A phenylalanine stands out from one helix of this target, a SinR family protein from a termite gut metagenome. Together with a second phenylalanine and a nearby tryptophan, it forms an aromatic patch bordered by a polar loop. A 79-residue minibinder is modelled against it, and all the structures and binding outcomes described here come from computation, not measurement.

Target sequence, possibly one domain of the protein: MLYQIIYELKNSQKDYFAFFQALKTLGETNQFMNNAWFIFSSSSEKDIYDSLKKHLDDGDHIFVSLIEKRNNLQGWLASSSVEWLNKHR

Starting binder: MMTFKEMYEAATPRQQKAMDFMIKHMRAAIKEQGVDKKDDAAMMKVVADVSDIHKAQFGNLLGLTPEVQEEIRKYLASQ

Predicted structure:
């Protein structure tokens, strides 16, 4: 299943290493914007959310959405991210 | 090429904080995985893996080229 994750990390003094480590271990990943990732995983959106949220502070934000093959997409991304997306759709 | 210590001393406070986080996690990974500091290939893998995670947060703030990663490996191996 293909997911889009977007987040907002508010604490400039916090070490968010565990959050990014969790992102990179959830499946095959592509960071397509500074605060936005594609994840290809067999996990549910709830399991992805739970795995990531536990590394965040209360003031941080995160949003996880499933990208189904039937969804129409439109964007302008780096070519490596477009290629990654096309391989995993 | 500057050594890691020289790079740290020349760095801005923001870069030094990012370097502190990075080195902390590299040391933790070396210990957790039981990596032999004399095994250059295993040490470079830890440095590269942690650098990859670090770049997700900080982008190119530290300029972690392969050459800089080799200097970080040397620094960690000397500890």
């Amino acid at each position: 299943m293909l997911y889009q994750i977007i987040y907002e990390l508010k604490n400039s003094q916090k070490d968010y290493f565990a959050f990014f480590q969790a992102l990179k271990t959830l499946g095959e990943t592509n960071q397509f914007m500074n605060n936005a990732w594609f994840i290809f995983s067999s996990s549910s959106e709830k399991d992805i959310y739970d795995s990531l949220k536990k590394h965040l502070d209360d003031g941080d934000h995160i949003f996880v959405s499933l990208i189904e093959k039937r969804n129409n997409l439109q964007g302008w991304l780096a070519s490596s991210s477009v290629e990654w997306l096309n391989k995993h759709r | 090429m500057m050594t890691f210590k020289e790079m740290y001393e020349a760095a801005t406070p923001r870069q030094q904080k990012a370097m502190d986080f990075m080195i902390k996690h590299m040391r933790a990974a070396i210990k957790e995985q039981g990596v032999d500091k004399k095994d250059d290939a295993a040490m470079m893998k830890v440095v590269a893996d942690v650098s990859d995670i670090h770049k997700a947060q900080f982008g190119n703030l530290l300029g972690l080229t392969p050459e800089v990663q080799e200097e970080i490996r040397k620094y960690l191996a000397s500890q």

The binder's third helix lies across the target's Phe17, Phe20 and Trp37, while its second helix meets the loop around Asp15. Every replacement is made in the binder, and each design is compared with the parent sequence, the best one so far.

## Design 1: positions 17, 56 and 57

Lysine 17 goes to asparagine, alanine 56 to phenylalanine and glutamine 57 to valine. On the target, the lysine hydrogen-bonds to Gln13, the alanine rests against Phe20 and Trp37, and the glutamine touches Tyr16 and Phe20. Predicted binding is sharply reduced, with no reliable pose. A ring may be too large for the alanine's space, though any of the three could be responsible.

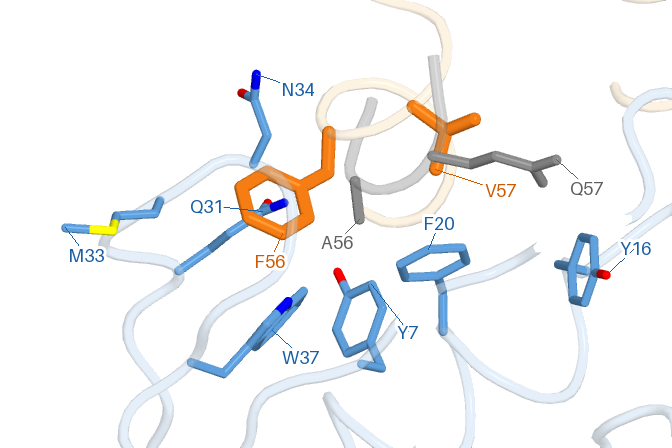
Alanine 56 to phenylalanine and glutamine 57 to valine, laid onto the parent's pose near target Tyr16, Phe20 and Trp37, with old side chains gray, new ones orange and target residues blue. Throughout, dashed lines are the polar contacts of just the one model drawn; the discussion ignores those that don't recur across predictions.

## Design 2: position 25

Histidine 25, which hydrogen-bonds to target Asp15 and leans on Asp15 and Phe17, changes to tyrosine. Predicted binding is greatly reduced. Tyrosine makes the same contacts, so they don't explain the loss; perhaps its longer reach strains the fit.

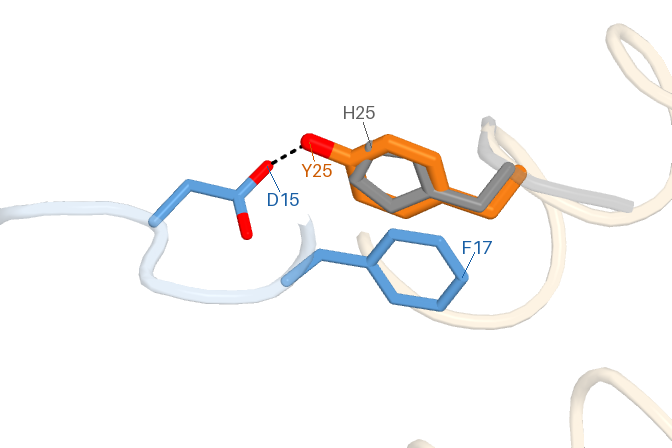
Histidine 25 to tyrosine, beside target Asp15 and Phe17.

## Design 3: position 50

The replacement is valine 50 to alanine, where the valine touches target Phe17. Predicted binding is reduced. Alanine still reaches the ring but probably covers less of it, and binder Gln57 loses touch with target Tyr16.

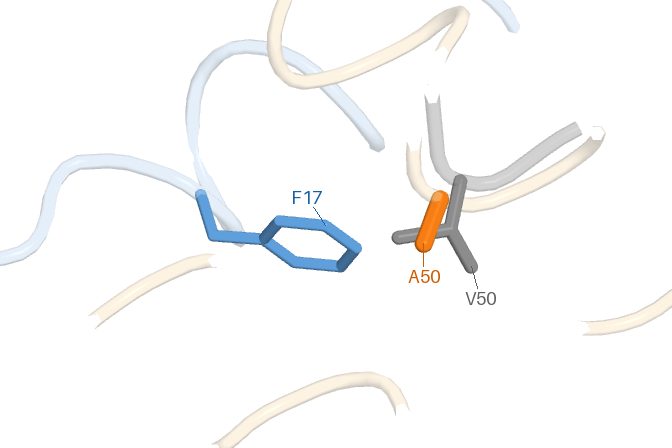
Valine 50 to alanine, next to target Phe17.

## Design 4: position 56

Alanine 56 becomes valine. Besides touching target Phe20 and Trp37, the alanine hydrogen-bonds through its backbone to target Gln31. The result is reduced predicted binding. Valine keeps both aromatic contacts but loses that bond, while binder Gln57 gains bonds to the backbone of target Lys14 and Tyr16. The branched side chain may nudge the helix out of place.

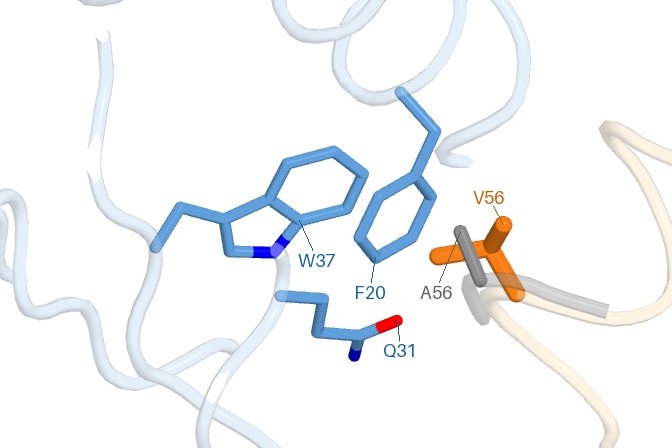
Alanine 56 to valine, among target Phe20, Gln31 and Trp37.

## Design 5: positions 24, 53 and 57

This design changes lysine 24 to tyrosine, isoleucine 53 to asparagine and glutamine 57 to leucine. The lysine grazes target Asp15, the isoleucine nestles among target Phe17, Phe20, Gln21 and Lys24, and the glutamine meets target Tyr16 and Phe20. Predicted binding is heavily reduced, and the pose is uncertain. A polar amide between two aromatic rings is a plausible cause, but it isn't tested alone.

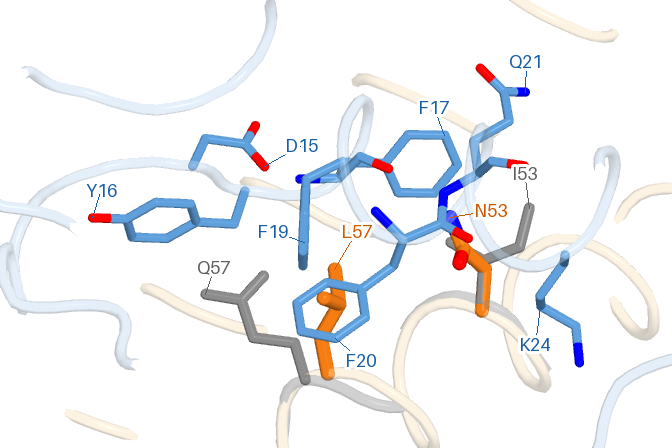
Isoleucine 53 to asparagine and glutamine 57 to leucine, laid onto the parent's pose near target Tyr16, Phe17 and Phe20.

## Design 6: position 53

Isoleucine 53, central to the aromatic patch, goes to tyrosine. Here predicted binding is reduced. Tyrosine touches the same four target residues, but binder Val50 loses target Phe17, suggesting that the ring crowds its neighbor away.

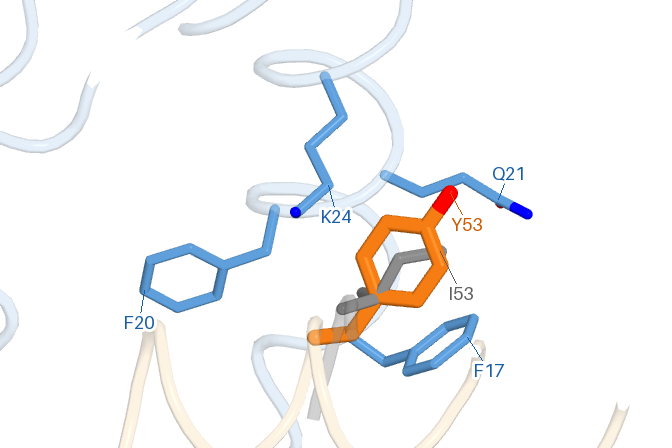
Isoleucine 53 to tyrosine, with target Phe17, Phe20, Gln21 and Lys24.

## Design 7: position 52

Aspartate 52, which forms a salt bridge with target Lys24, changes to proline. Predicted binding is essentially unchanged, and the parent stays. Proline only brushes the lysine, so the bridge seems to contribute little, as is common when water competes for the charges.

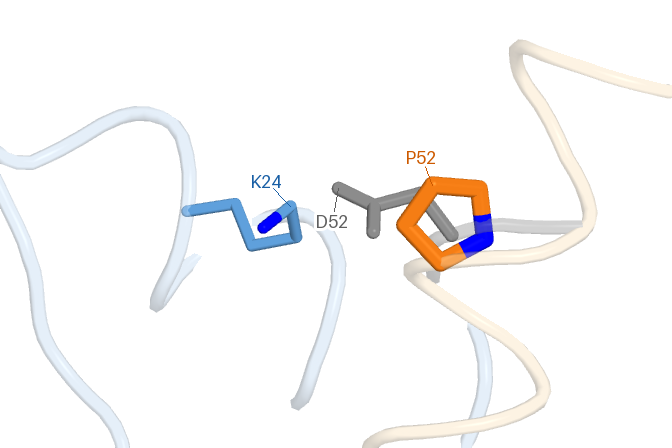
Aspartate 52 to proline, near target Lys24.

## Design 8: position 21

Next is phenylalanine 21 to isoleucine, where the ring lies against target Lys14 and Asp15. Predicted binding is improved, and this becomes the parent sequence. Isoleucine only skims Asp15, and binder Gln57 leaves target Tyr16. Lost contacts don't explain a gain, but the charged loop may settle more easily without a bulky ring against it.

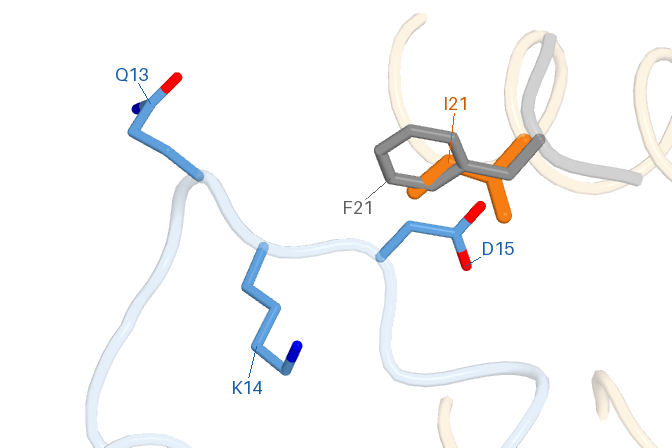
Phenylalanine 21 to isoleucine, beside target Gln13, Lys14 and Asp15.

## Design 9: positions 24, 56 and 57

Lysine 24 goes to glutamine, alanine 56 to tryptophan and glutamine 57 to valine. In this parent the lysine forms a salt bridge with target Asp15, while the other two touch target Phe20 and the alanine also meets Gln31 and Trp37. Predicted binding is greatly reduced, leaving no trustworthy pose. Crowding at 56 would fit the earlier results, although the lysine's charge is gone too.

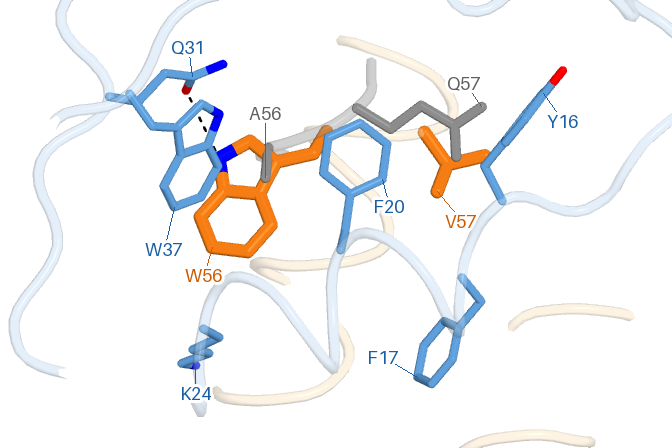
Alanine 56 to tryptophan and glutamine 57 to valine, near target Phe20, Gln31 and Trp37.

## Design 10: position 14

Arginine 14, which has no lasting contact with the target, becomes lysine. This leaves predicted binding about the same, and the parent is kept. Lysine preserves the charge and likewise stays clear of the target.

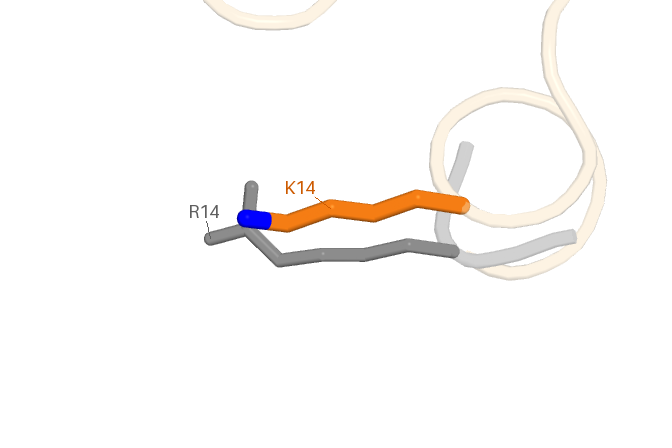
Arginine 14 to lysine, with no target residue close enough to draw.

## Design 11: positions 17, 48 and 54

The replacements are lysine 17 to leucine, alanine 48 to aspartate and histidine 54 to methionine. Only the lysine engages the target, hydrogen-bonding to Gln13 and the backbone of Ser12. Predicted binding is improved, and all three carry forward in the new parent. Leucine rests against target Gln13, methionine reaches target Phe17, and aspartate makes no steady contact. Extra nonpolar cover for Phe17 is an appealing explanation, but the credit can't be divided.

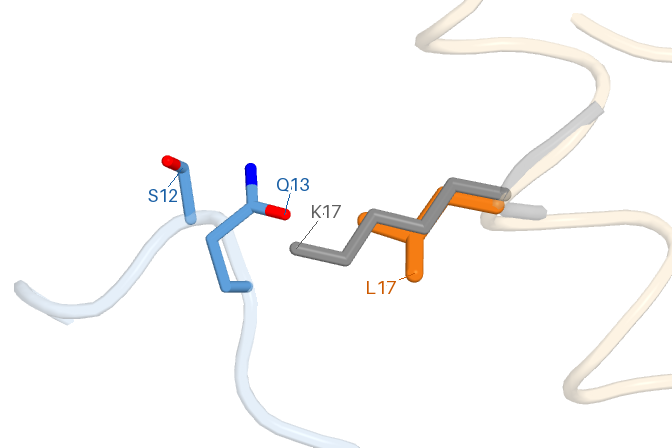
Lysine 17 to leucine, beside target Ser12 and Gln13.

## Design 12: positions 17, 25 and 53

Leucine 17 changes to histidine, histidine 25 to phenylalanine and isoleucine 53 to glutamine. On the target, these touch Gln13, the Asp15 and Phe17 pair, and the aromatic patch, respectively. Predicted binding is severely reduced, and the binder can't be placed with confidence. Phenylalanine cannot hydrogen-bond to Asp15, and glutamine brings polarity to the patch; either could matter.

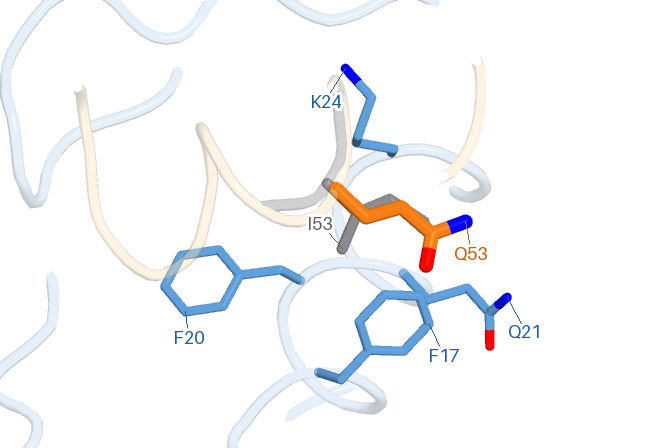
Isoleucine 53 to glutamine, laid onto the parent's pose among target Phe17, Phe20, Gln21 and Lys24.

## Design 13: positions 17, 21 and 53

Here leucine 17 goes to phenylalanine, isoleucine 21 to phenylalanine and isoleucine 53 to valine. They start against target Gln13, Asp15 and the aromatic patch, in that order. Predicted binding is much reduced. Those contacts survive, and the ring at 21 again reaches target Lys14. Undoing design 8 probably costs something, and valine may fill the patch less well.

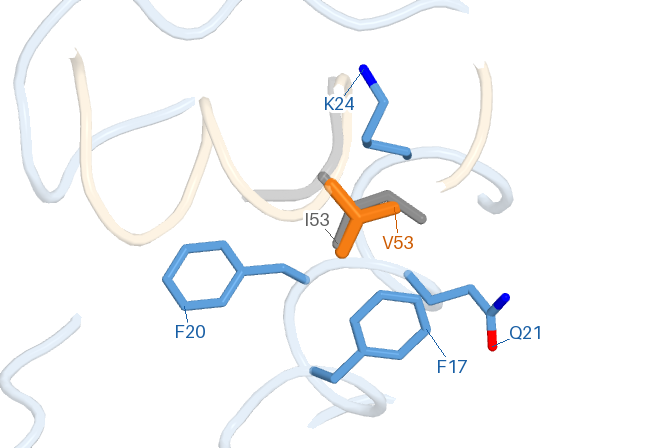
Isoleucine 53 to valine, with target Phe17, Phe20, Gln21 and Lys24.

## Design 14: positions 14, 21 and 53

Arginine 14 becomes serine, isoleucine 21 tyrosine and isoleucine 53 valine. The arginine is clear of the target, while the isoleucines touch its Asp15 and aromatic patch. Predicted binding is reduced. Tyrosine hydrogen-bonds to target Asp15 and the Phe17 backbone, and valine keeps its contacts. However, binder Leu17, His25 and Met54 each lose a contact, so the ring may be displacing its neighbors.

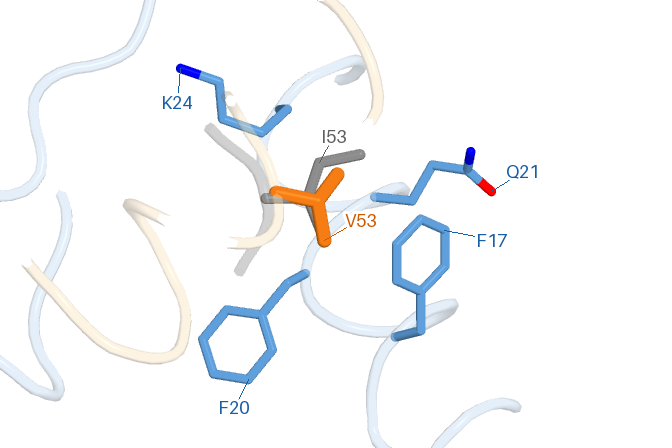
Isoleucine 53 to valine, facing target Phe17, Phe20, Gln21 and Lys24.

## Design 15: positions 52, 53 and 56

Aspartate 52 goes to leucine, isoleucine 53 to methionine and alanine 56 to isoleucine. The aspartate now just grazes target Lys24, and the other two flank target Phe20. Predicted binding is steeply reduced, with no dependable pose. All three newcomers are hydrophobic, so shape is a likely problem, particularly at 56, where valine alone was unfavorable.

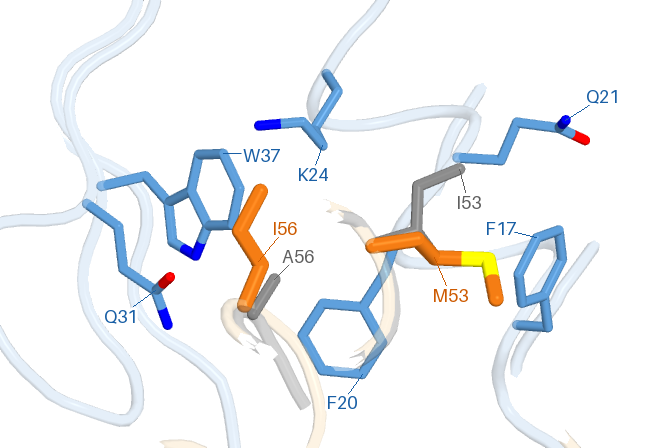
Isoleucine 53 to methionine and alanine 56 to isoleucine, laid onto the parent's pose near target Phe17, Phe20 and Trp37.

## Design 16: positions 21, 25 and 56

This design takes isoleucine 21 to lysine, histidine 25 to arginine and alanine 56 to glycine. The first two contact target Asp15, and the alanine sits against target Phe20 and Trp37. Predicted binding is greatly reduced. Lysine bonds to the backbone of target Lys14, and arginine forms a salt bridge with Asp15, while binder Lys24 loses its own. Glycine keeps the bond to target Gln31 but touches neither ring, and the new polar contacts apparently can't compensate.

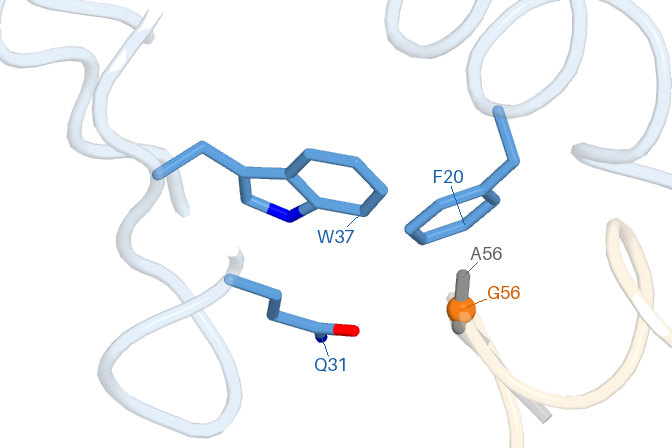
Alanine 56 to glycine, among target Phe20, Gln31 and Trp37.

## Design 17: positions 21, 24 and 52

Isoleucine 21 changes to valine, lysine 24 to phenylalanine and aspartate 52 to alanine. The isoleucine touches target Asp15, the lysine pairs with its charge, and the aspartate skims target Lys24. The outcome is strongly reduced predicted binding. Phenylalanine finds no partner, valine scarcely reaches Asp15, and binder Leu17 leaves target Gln13. Since position 52 tolerated proline, a looser hold on the loop is the likelier cause.

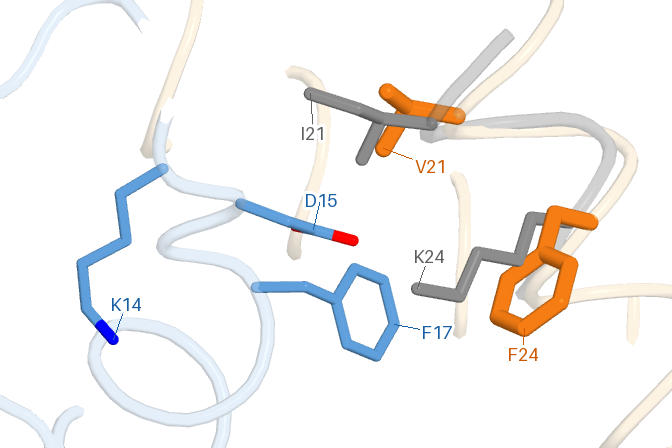
Isoleucine 21 to valine and lysine 24 to phenylalanine, near target Lys14, Asp15 and Phe17.

## Design 18: positions 14, 21 and 54

Arginine 14 goes to leucine, isoleucine 21 to tyrosine and methionine 54 to phenylalanine. The arginine has no steady partner, the isoleucine meets target Asp15, and the methionine touches target Phe17. Predicted binding is sharply reduced. Tyrosine bonds to Asp15 and reaches Phe17, but neither of the other new residues engages the target. Binder Leu17 and His25 lose contacts as in design 14, again suggesting crowding at 21.

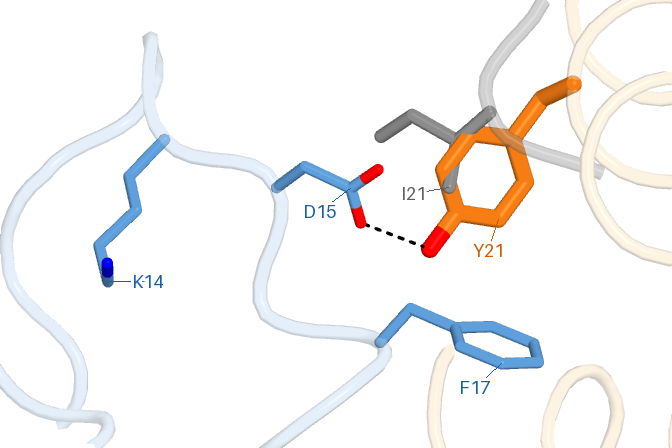
Isoleucine 21 to tyrosine, beside target Lys14, Asp15 and Phe17.

## The resulting binder

Design 11 is the best overall, with a confident modelled interface and greatly improved predicted binding relative to the start. It carries lysine 17 to leucine, phenylalanine 21 to isoleucine, alanine 48 to aspartate and histidine 54 to methionine.

Final sequence: MMTFKEMYEAATPRQQLAMDIMIKHMRAAIKEQGVDKKDDAAMMKVVDDVSDIMKAQFGNLLGLTPEVQEEIRKYLASQ

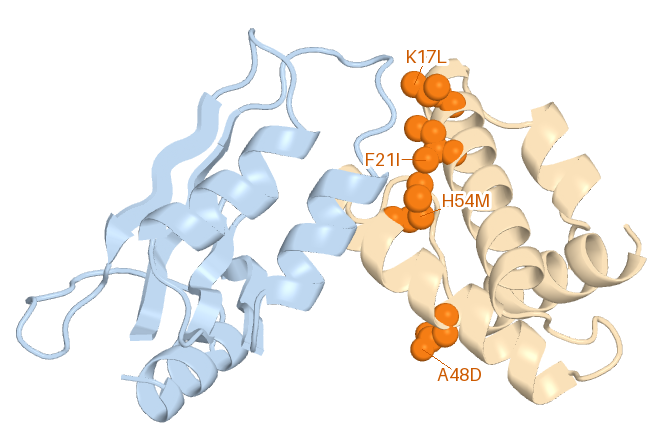
The whole final complex, with the target pale blue, the binder pale orange and side chains that differ from the start as orange spheres.

The predictions favor closely fitted aliphatic side chains over the target's aromatic patch: binder Val50 against Phe17, Ile53 between Phe17 and Phe20, and a small Ala56 against Phe20 and Trp37, its backbone bonded to Gln31. Binder Met54 and Leu17 belong to the preferred combination, though neither is tested alone.

Around target Asp15, the predictions favor histidine over tyrosine at binder position 25 and isoleucine over phenylalanine at 21. Binder Lys24 supplies a salt bridge that looks worth keeping, while positions 14 and 52 each tolerate the single replacement tried. They disfavor aromatic rings at 21 and 53, extra bulk at 56 and trimming at 50, and, less certainly, polar side chains at 53.